Mutating a minibinder against a staphylococcal DUF4355 protein

The starting design is a 71-residue minibinder that lays two helices against a mostly helical site on a DUF4355 domain-containing protein from the Staphylococcus intermedius group.

Target: VNERVNEEMARRTKEMRQQIQDELTEKQKEADKLRKMNAEQKHQYELEKAEKERDDYKQQLESYKMRQEAMAMFNDAGMQAPESLLNMVVQDTAEATKEAVDSLVSMVKQDVQTRI

Starting design: SSGGGSGSESKRRQRRIFSNFIRNFRFAIRDLEEKIAAAEDDDSEETRKNRQALRFFRQLLEIAQRRRAAV

Computed backbone of the complex, before any changes:
């Protein structure tokens, strides 16, 4: 009875020790990274991070604007663009997305003009 | 004479753009047709939206085919 309890406690202690070791290893890696970075390097890191976040938000906003503009242009031509078309024209860059949207809108407008 | 080469390359690029549109529209049409055929409820909001999208892509496909032929 006491031997079984001691064996169970030993197993649980070993599992807990491993979990603590894993957490300490992760914190050690973080502390080492921060320790190697001086104040100038931390400022540069945060600046680059903020610039990436700004660029991401800007790209998302431009993509949203392009989808809304394409939707409005199709509506003006008497066509209601489904969401799957809007997803199809969204590319990796705002320039590629704009080119795809302009090509589609121009294609539709020219066809409508020739039918009149 | 150098203008002649530029004009031919521009037409080839424009045909490729329309061909890419045609391919993408055909994929979307096939995907929508499969979704509509697999639908358990013909009157669901999802199926209605899929049918509207299908009509829209079929119109775009016809337009793209006409535009490519005119290049």
């Amino acid at each position: 009875v006491n031997e079984r309890v001691n064996e169970e406690m030993a197993r649980r202690t070993k599992e807990m020790r491993q979990q603590i070791q894993d957490e300490l290893t992760e914190k050690q890696k973080e502390a080492d990274k921060l320790r190697k970075m001086n104040a100038e390097q931390k400022h540069q890191y945060e600046l680059e991070k903020a610039e990436k976040e700004r660029d991401d938000y800007k790209q998302q906003l431009e993509s949203y604007k392009m989808r809304q503009e394409a939707m409005a242009m199709f509506n003006d031509a008497g066509m209601q663009a489904p969401e799957s078309l809007l997803n199809m024209v969204v590319q990796d860059t705002a320039e590629a997305t704009k080119e795809a949207v302009d090509s589609l809108v121009s294609m539709v407008k020219q066809d409508v003009q020739t039918r009149i | 004479s150098s203008g002649g080469g530029s004009g031919s390359e521009s037409k080839r690029r424009q045909r490729r753009i329309f061909s890419n549109f045609i391919r993408n529209f055909r994929f979307a049409i096939r995907d929508l047709e499969e979704k509509i055929a697999a639908a358990e409820d013909d009157d669901s909001e999802e199926t209605r939206k899929n049918r509207q999208a299908l009509r829209f892509f079929r119109q775009l496909l016809e337009i793209a085919q006409r535009r490519r032929a005119a290049v």

From the binder's first helix, F18, F21, N24 and F25 cover target M88, S103, L104 and M107. On its second, A53, F56, F57 and L60 gather around target P82 and L85, while I63, A64, R66 and R67 meet the stretch from target M107 to D111.

All structures and binding changes here are computed, not measured. Each mutant is built on and compared with the reference, the best design so far, and its mutations carry forward only if it becomes the new reference.

Problem 1. Is the F57Y/A64I mutant predicted to bind more tightly than the starting design?

Solution. No, about as tightly. Y57 adds hydrogen bonds to target S84 and the L85 backbone, and I64 reaches target L104 as well as M107, but these extra contacts bring no evident benefit.

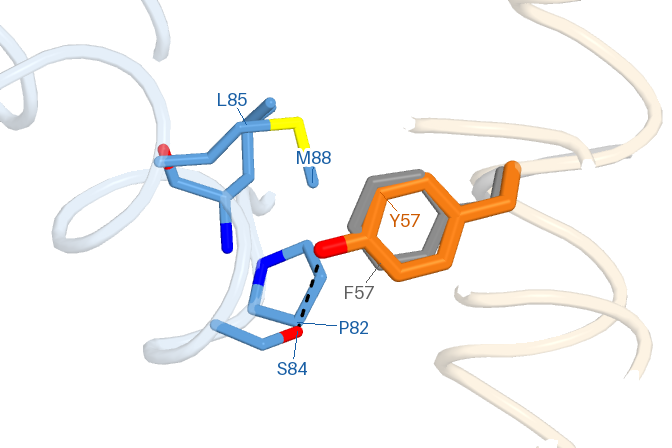
F57Y beside target P82, S84, L85 and M88, with the old side chain gray, the new one orange and target residues blue. Dashes in these pictures mark polar contacts in a single prediction; the text follows the consensus of the predictions, so the two can differ.

Problem 2. Which way does predicted affinity move with D42P/R67Q/A70L?

Solution. Upward, making this the reference. Q67 stays against target M107 and Q110 but hydrogen-bonds to D111, where arginine bonded to Q110. Positions 42 and 70 make no steady contact, so the new bond is a plausible cause, though it is not isolated.

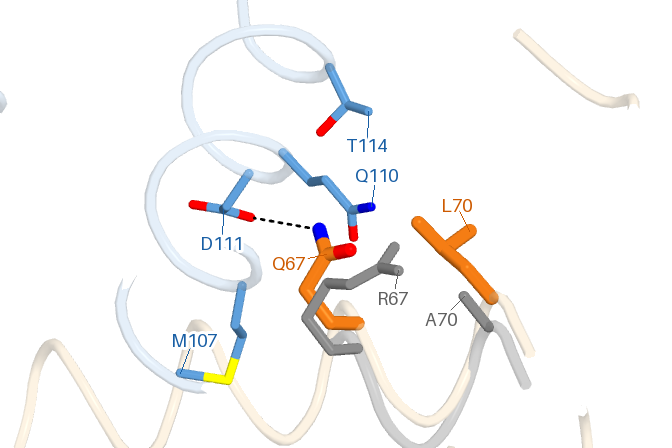
R67Q/A70L with target M107, Q110, D111 and T114.

Problem 3. How does F21A/A53L fare against the reference?

Solution. It fares far worse in the prediction and cannot be placed reliably. Alanine removes the ring that covered target S103, L104 and M107, probably leaving a hollow, while L53 may crowd target P82.

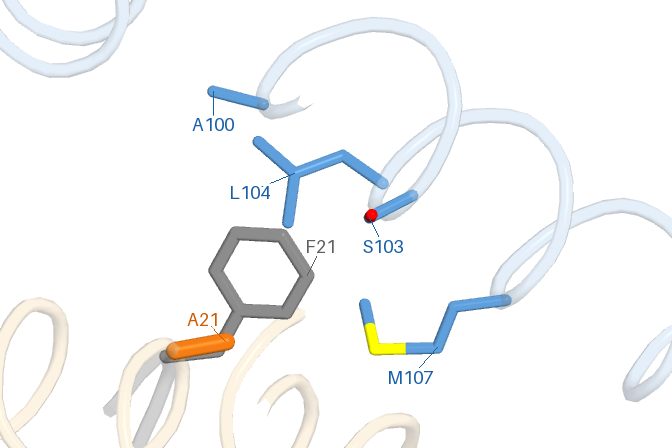
F21A with target A100, S103, L104 and M107.

Problem 4. Would swapping the reference for F18Y/A28N improve predicted binding?

Solution. Yes, and it becomes the reference. Y18 keeps the contact with target M107, and N28 grazes target S84 as well as M88. Target M88 also gains binder F21 as a partner and loses F57. These small shifts do not clearly explain the gain.

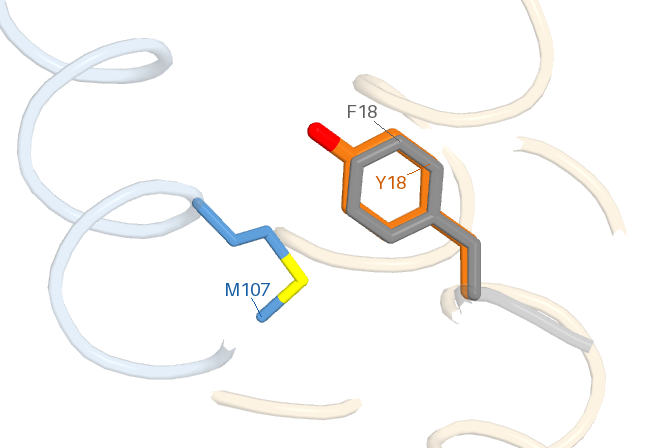
F18Y with target M107.

Problem 5. Is A53G/F56L/L60K expected to bind more tightly than the reference?

Solution. No, far less tightly, with no dependable placement. Binder F56 covered target M79, P82 and L85, with A53 against P82 and L60 against L85. Shrinking two side chains and adding a charge probably spoils this nonpolar patch.

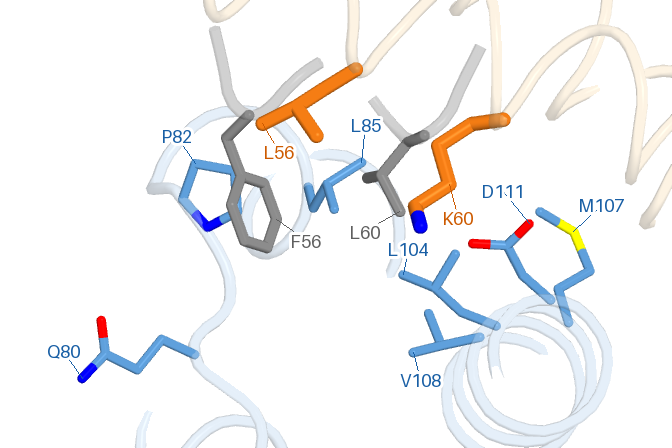
L60K and F56L amid target residues including P82, L85 and L104.

Problem 6. In which direction does R66M/L70F move computed affinity?

Solution. Downward. Neutral M66 loses the salt bridge to target D111, and F70 loses the touch on target T114 that L70 makes in the current reference. The bond from binder Q67 to D111 also goes, suggesting that this acid needs polar partners.

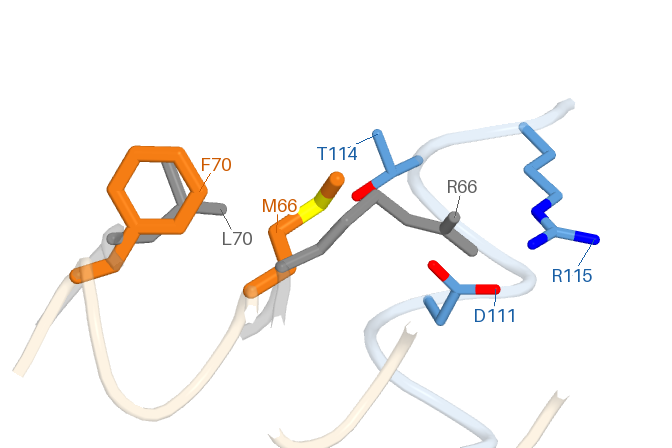
R66M/L70F with target D111, T114 and R115.

Problem 7. How does F25L/Q67N compare with the reference?

Solution. It is predicted to fare far worse, and its position is uncertain. Leucine may cover target M88 and L104 less fully than the ring did, and the shorter N67 may not reach target D111.

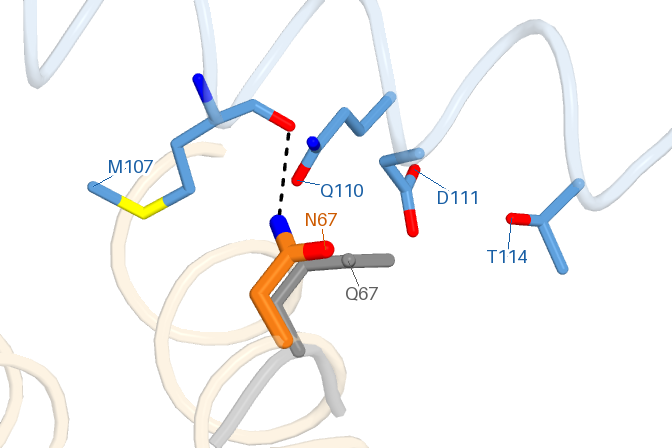
Q67N with target M107, Q110, D111 and T114.

Problem 8. Would adopting I63D/A64M improve the design?

Solution. No, it is a large predicted setback, with no convincing fit. Binder I63 lay against target M107, V108 and D111, so aspartate would put a charge beside nonpolar groups and another acid. M64 may also crowd target M107.

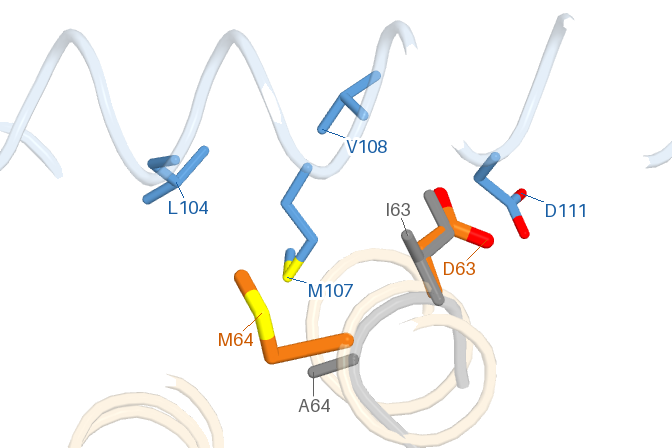
I63D/A64M laid onto the reference pose, with target L104, M107, V108 and D111.

Problem 9. Is F21D/L70V modelled to bind more tightly than the reference?

Solution. No, much less tightly. D21 gives up the ring's contacts with target M88, S103, L104 and M107, probably because burying a charge there is costly. The binder shifts, and position 70 moves from target T114 to target H43 and L47.

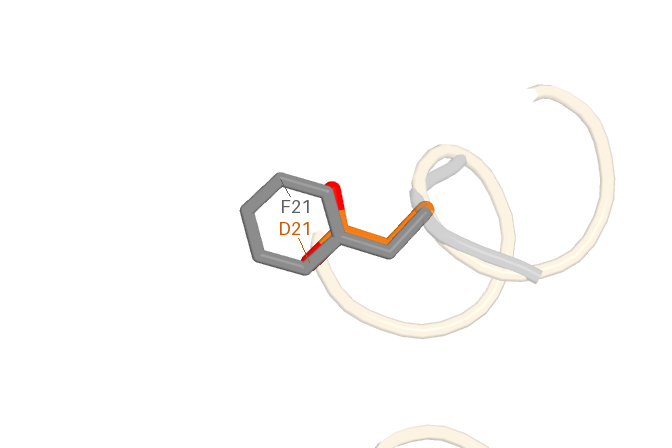
F21D, with the old binder laid onto the mutant's pose.

Problem 10. Where does predicted affinity go with R66W/Q67K?

Solution. Sharply downward, leaving no trustworthy arrangement. The binder's salt bridge and hydrogen bond to target D111 came from these two positions. Tryptophan cannot form the bridge, and lysine next door apparently does not compensate.

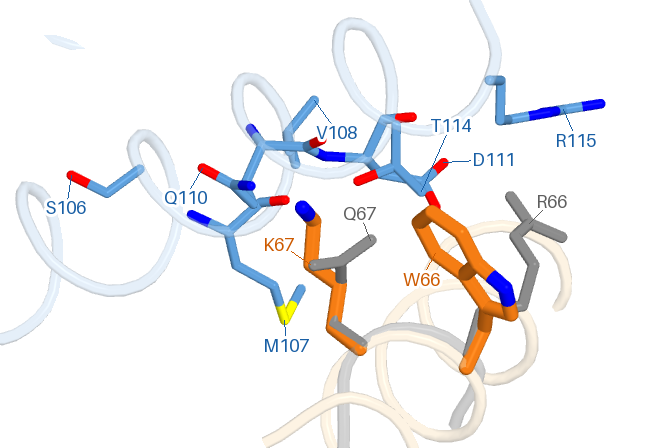
R66W/Q67K laid onto the reference pose, near target Q110, D111, T114 and R115.

Problem 11. How does F21Y/L70K fare beside the reference?

Solution. About equally, by prediction. Y21 still covers target M88, L104 and M107, and hydrogen-bonds to S103 and the L104 backbone. K70 replaces packing against target T114 with a hydrogen bond. Keeping the ring probably preserves the fit.

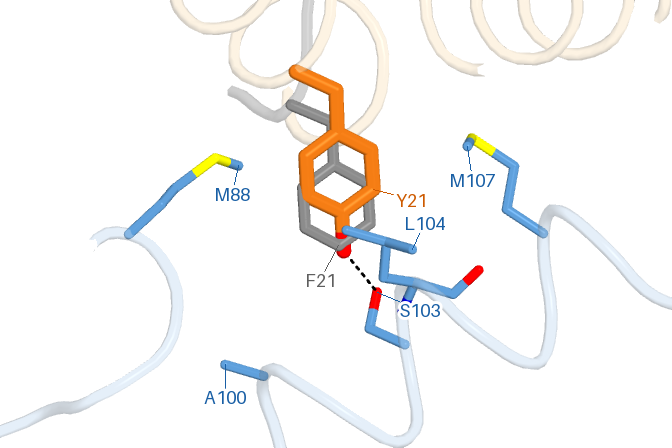
F21Y with target M88, A100, S103, L104 and M107.

Problem 12. Would switching to F56W/I63W/R66E be an improvement?

Solution. No, it is a major computed setback, and the docking is unresolved. The tryptophans may be too bulky for the sites at target P82 and V108, while E66 would face target D111 with a like charge.

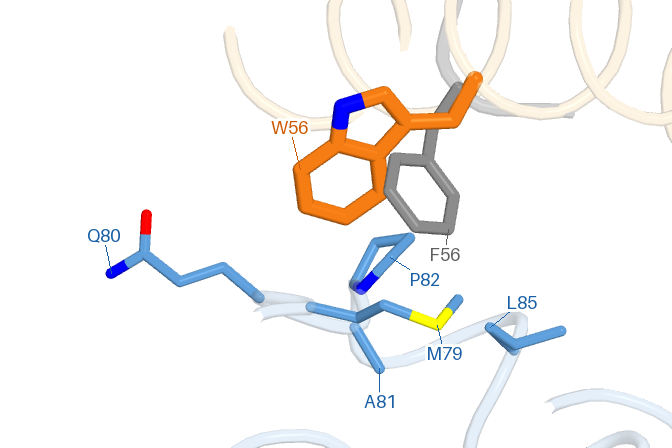
F56W laid onto the reference pose, with target M79, Q80, A81, P82 and L85.

Problem 13. Is A53G/F57M predicted to bind more tightly than the reference?

Solution. No, about as tightly. G53 only brushes target P82, while M57 takes over the ring's contacts with target S84 and L85. Since glycine is tolerated here, F56L or L60K more likely caused the loss in Problem 5.

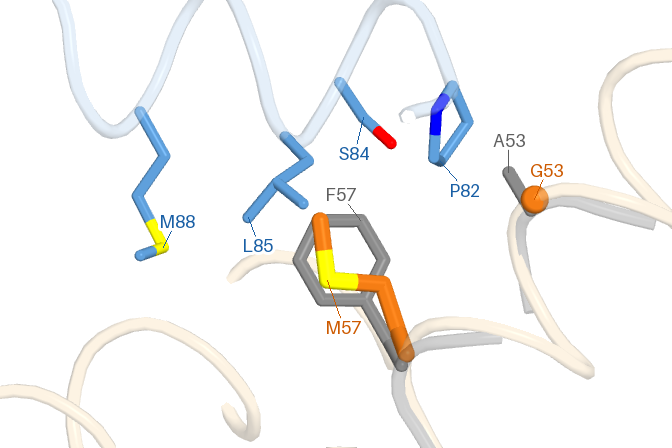
A53G/F57M with target P82, S84, L85 and M88.

Problem 14. Which way does E40P/F57H move modelled affinity?

Solution. Upward, and this mutant becomes the reference. H57 still rests against target S84 and L85, and binder N28 gains a hydrogen bond to the S84 backbone. A more polar ring may suit the serine, or P40, which has no steady target contact, may stiffen its loop.

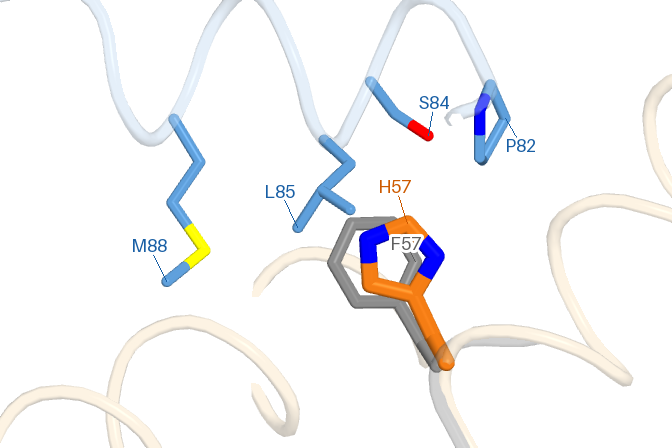
F57H with target P82, S84, L85 and M88.

Problem 15. How does K11R/E45P do against the reference?

Solution. It fares about equally in the prediction. These positions, one on each binder helix, make no lasting target contact before or after.

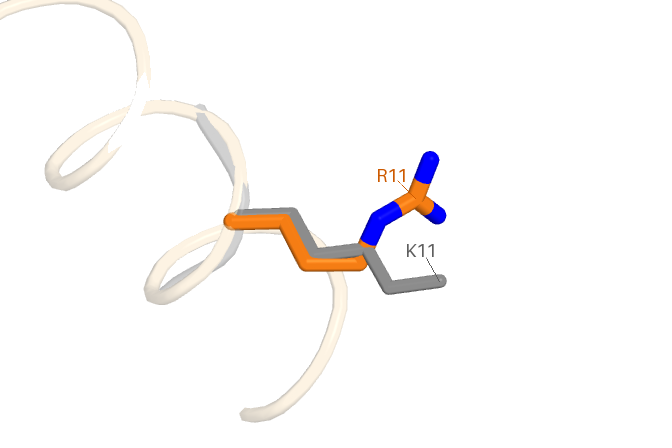
K11R in close-up.

Problem 16. Would replacing the reference with F21L/A64L help?

Solution. No, predicted binding falls steeply, and no reliable complex emerges. Leucine may not reproduce the broad face that F21 offered target M88, S103, L104 and M107. L64 could also crowd target M107, although a mutant with isoleucine there was tolerated earlier.

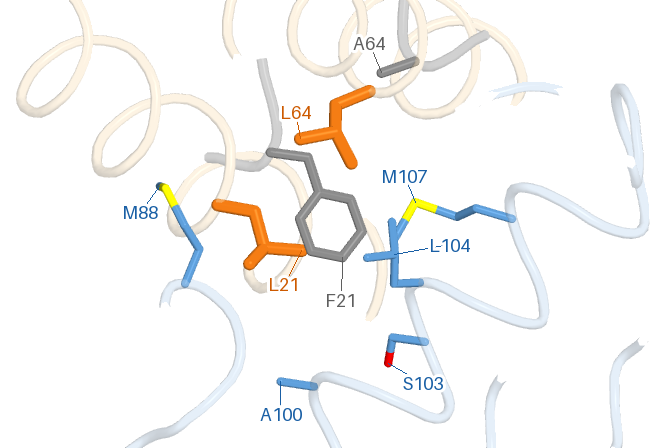
F21L/A64L with target M88, A100, S103, L104 and M107.

Problem 17. Is R66Q/Q67T expected to bind more tightly than the reference?

Solution. No, far less tightly. Both positions disengage, losing the salt bridge to target D111 and hydrogen bonds to D111 and T114. The binder shifts, bringing its first helix against target E99 and A100, which suggests that the lost bonds help hold it in register.

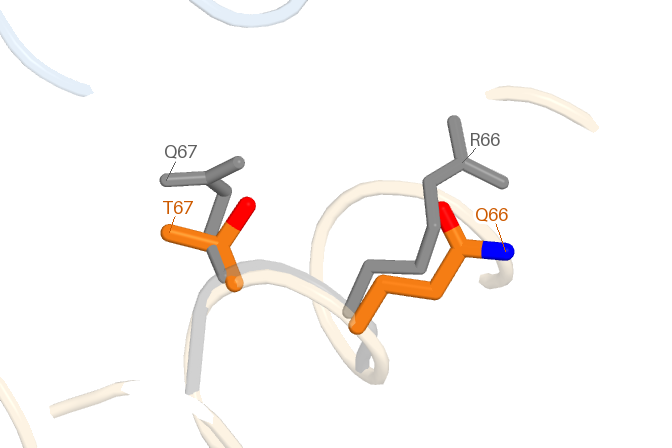
R66Q/Q67T, with the old binder laid onto the mutant's pose.

Problem 18. In which direction does predicted affinity move with Q14L/L32H/E62Q?

Solution. It stays roughly put. Binder H32 and H57 both gain hydrogen bonds to target S84, position 14 loses a glancing touch on target Q110, and position 62 remains unengaged. The new bonds may merely replace bonds to water.

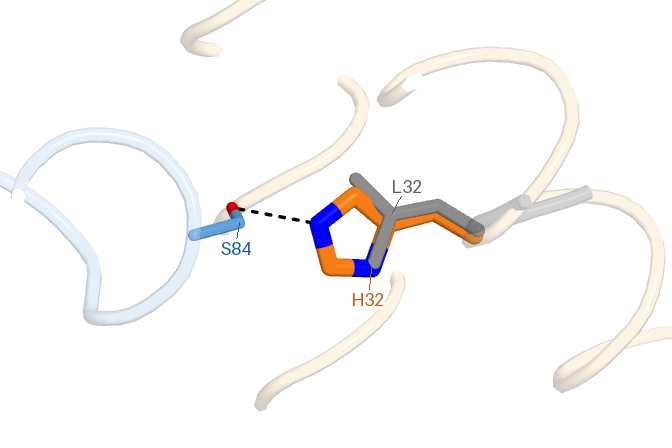
L32H with target S84.

Problem 19. How does Q14N/L32A fare against the reference?

Solution. About equally, as computed. The shorter side chains lose faint contacts with target Q110 and S84, which seem dispensable. Binder F56 picks up target Q80, and H57 trades packing for a hydrogen bond to S84.

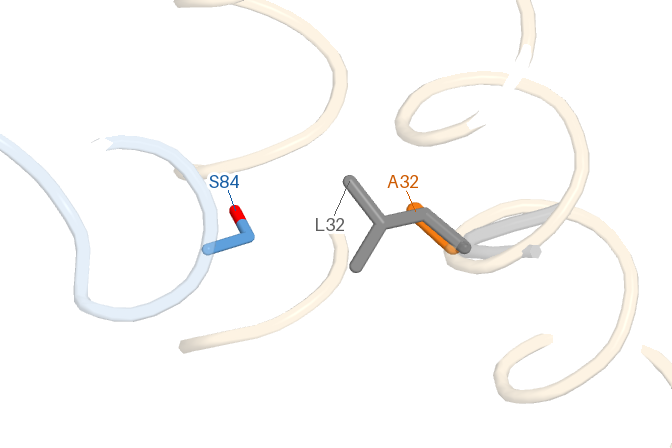
L32A with target S84.

The best design overall comes from Problem 14. It carries F18Y/A28N/E40P/D42P/F57H/R67Q/A70L and is predicted to bind far better than the start, with a confidently modelled interface.

Final design: SSGGGSGSESKRRQRRIYSNFIRNFRFNIRDLEEKIAAAPDPDSEETRKNRQALRFHRQLLEIAQRQRALV

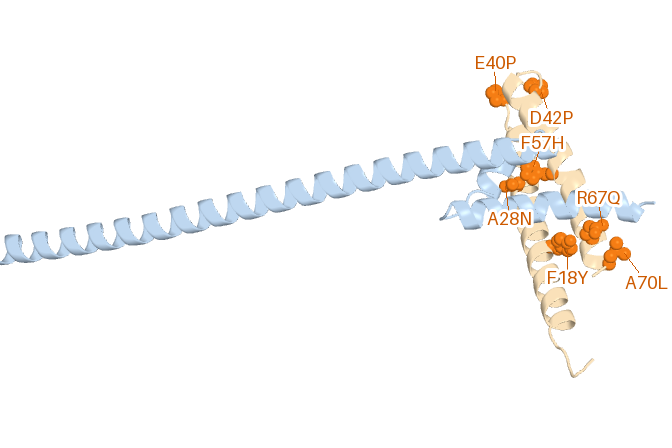
The final complex, with the target pale blue, the binder pale orange and side chains that differ from the start as orange spheres.

The predictions favor a nonpolar core with polar edges. They favor an aromatic ring, phenylalanine or tyrosine, at binder position 21, beside F25 over target M88 and L104. They also favor keeping F56 and L60 at target L85, and I63 at target M107 and V108. At one edge, binder R66 and Q67 supply a positive charge and a hydrogen bond to target D111. At the other, binder N28 and H57 meet target S84, though position 57 accepts several side chains.

Because mutations came in groups, each assignment is an inference. Still, the predictions argue against losing the ring at 21, replacing R66, resizing F56, shortening Q67 or putting charges at binder positions 21, 60 and 63.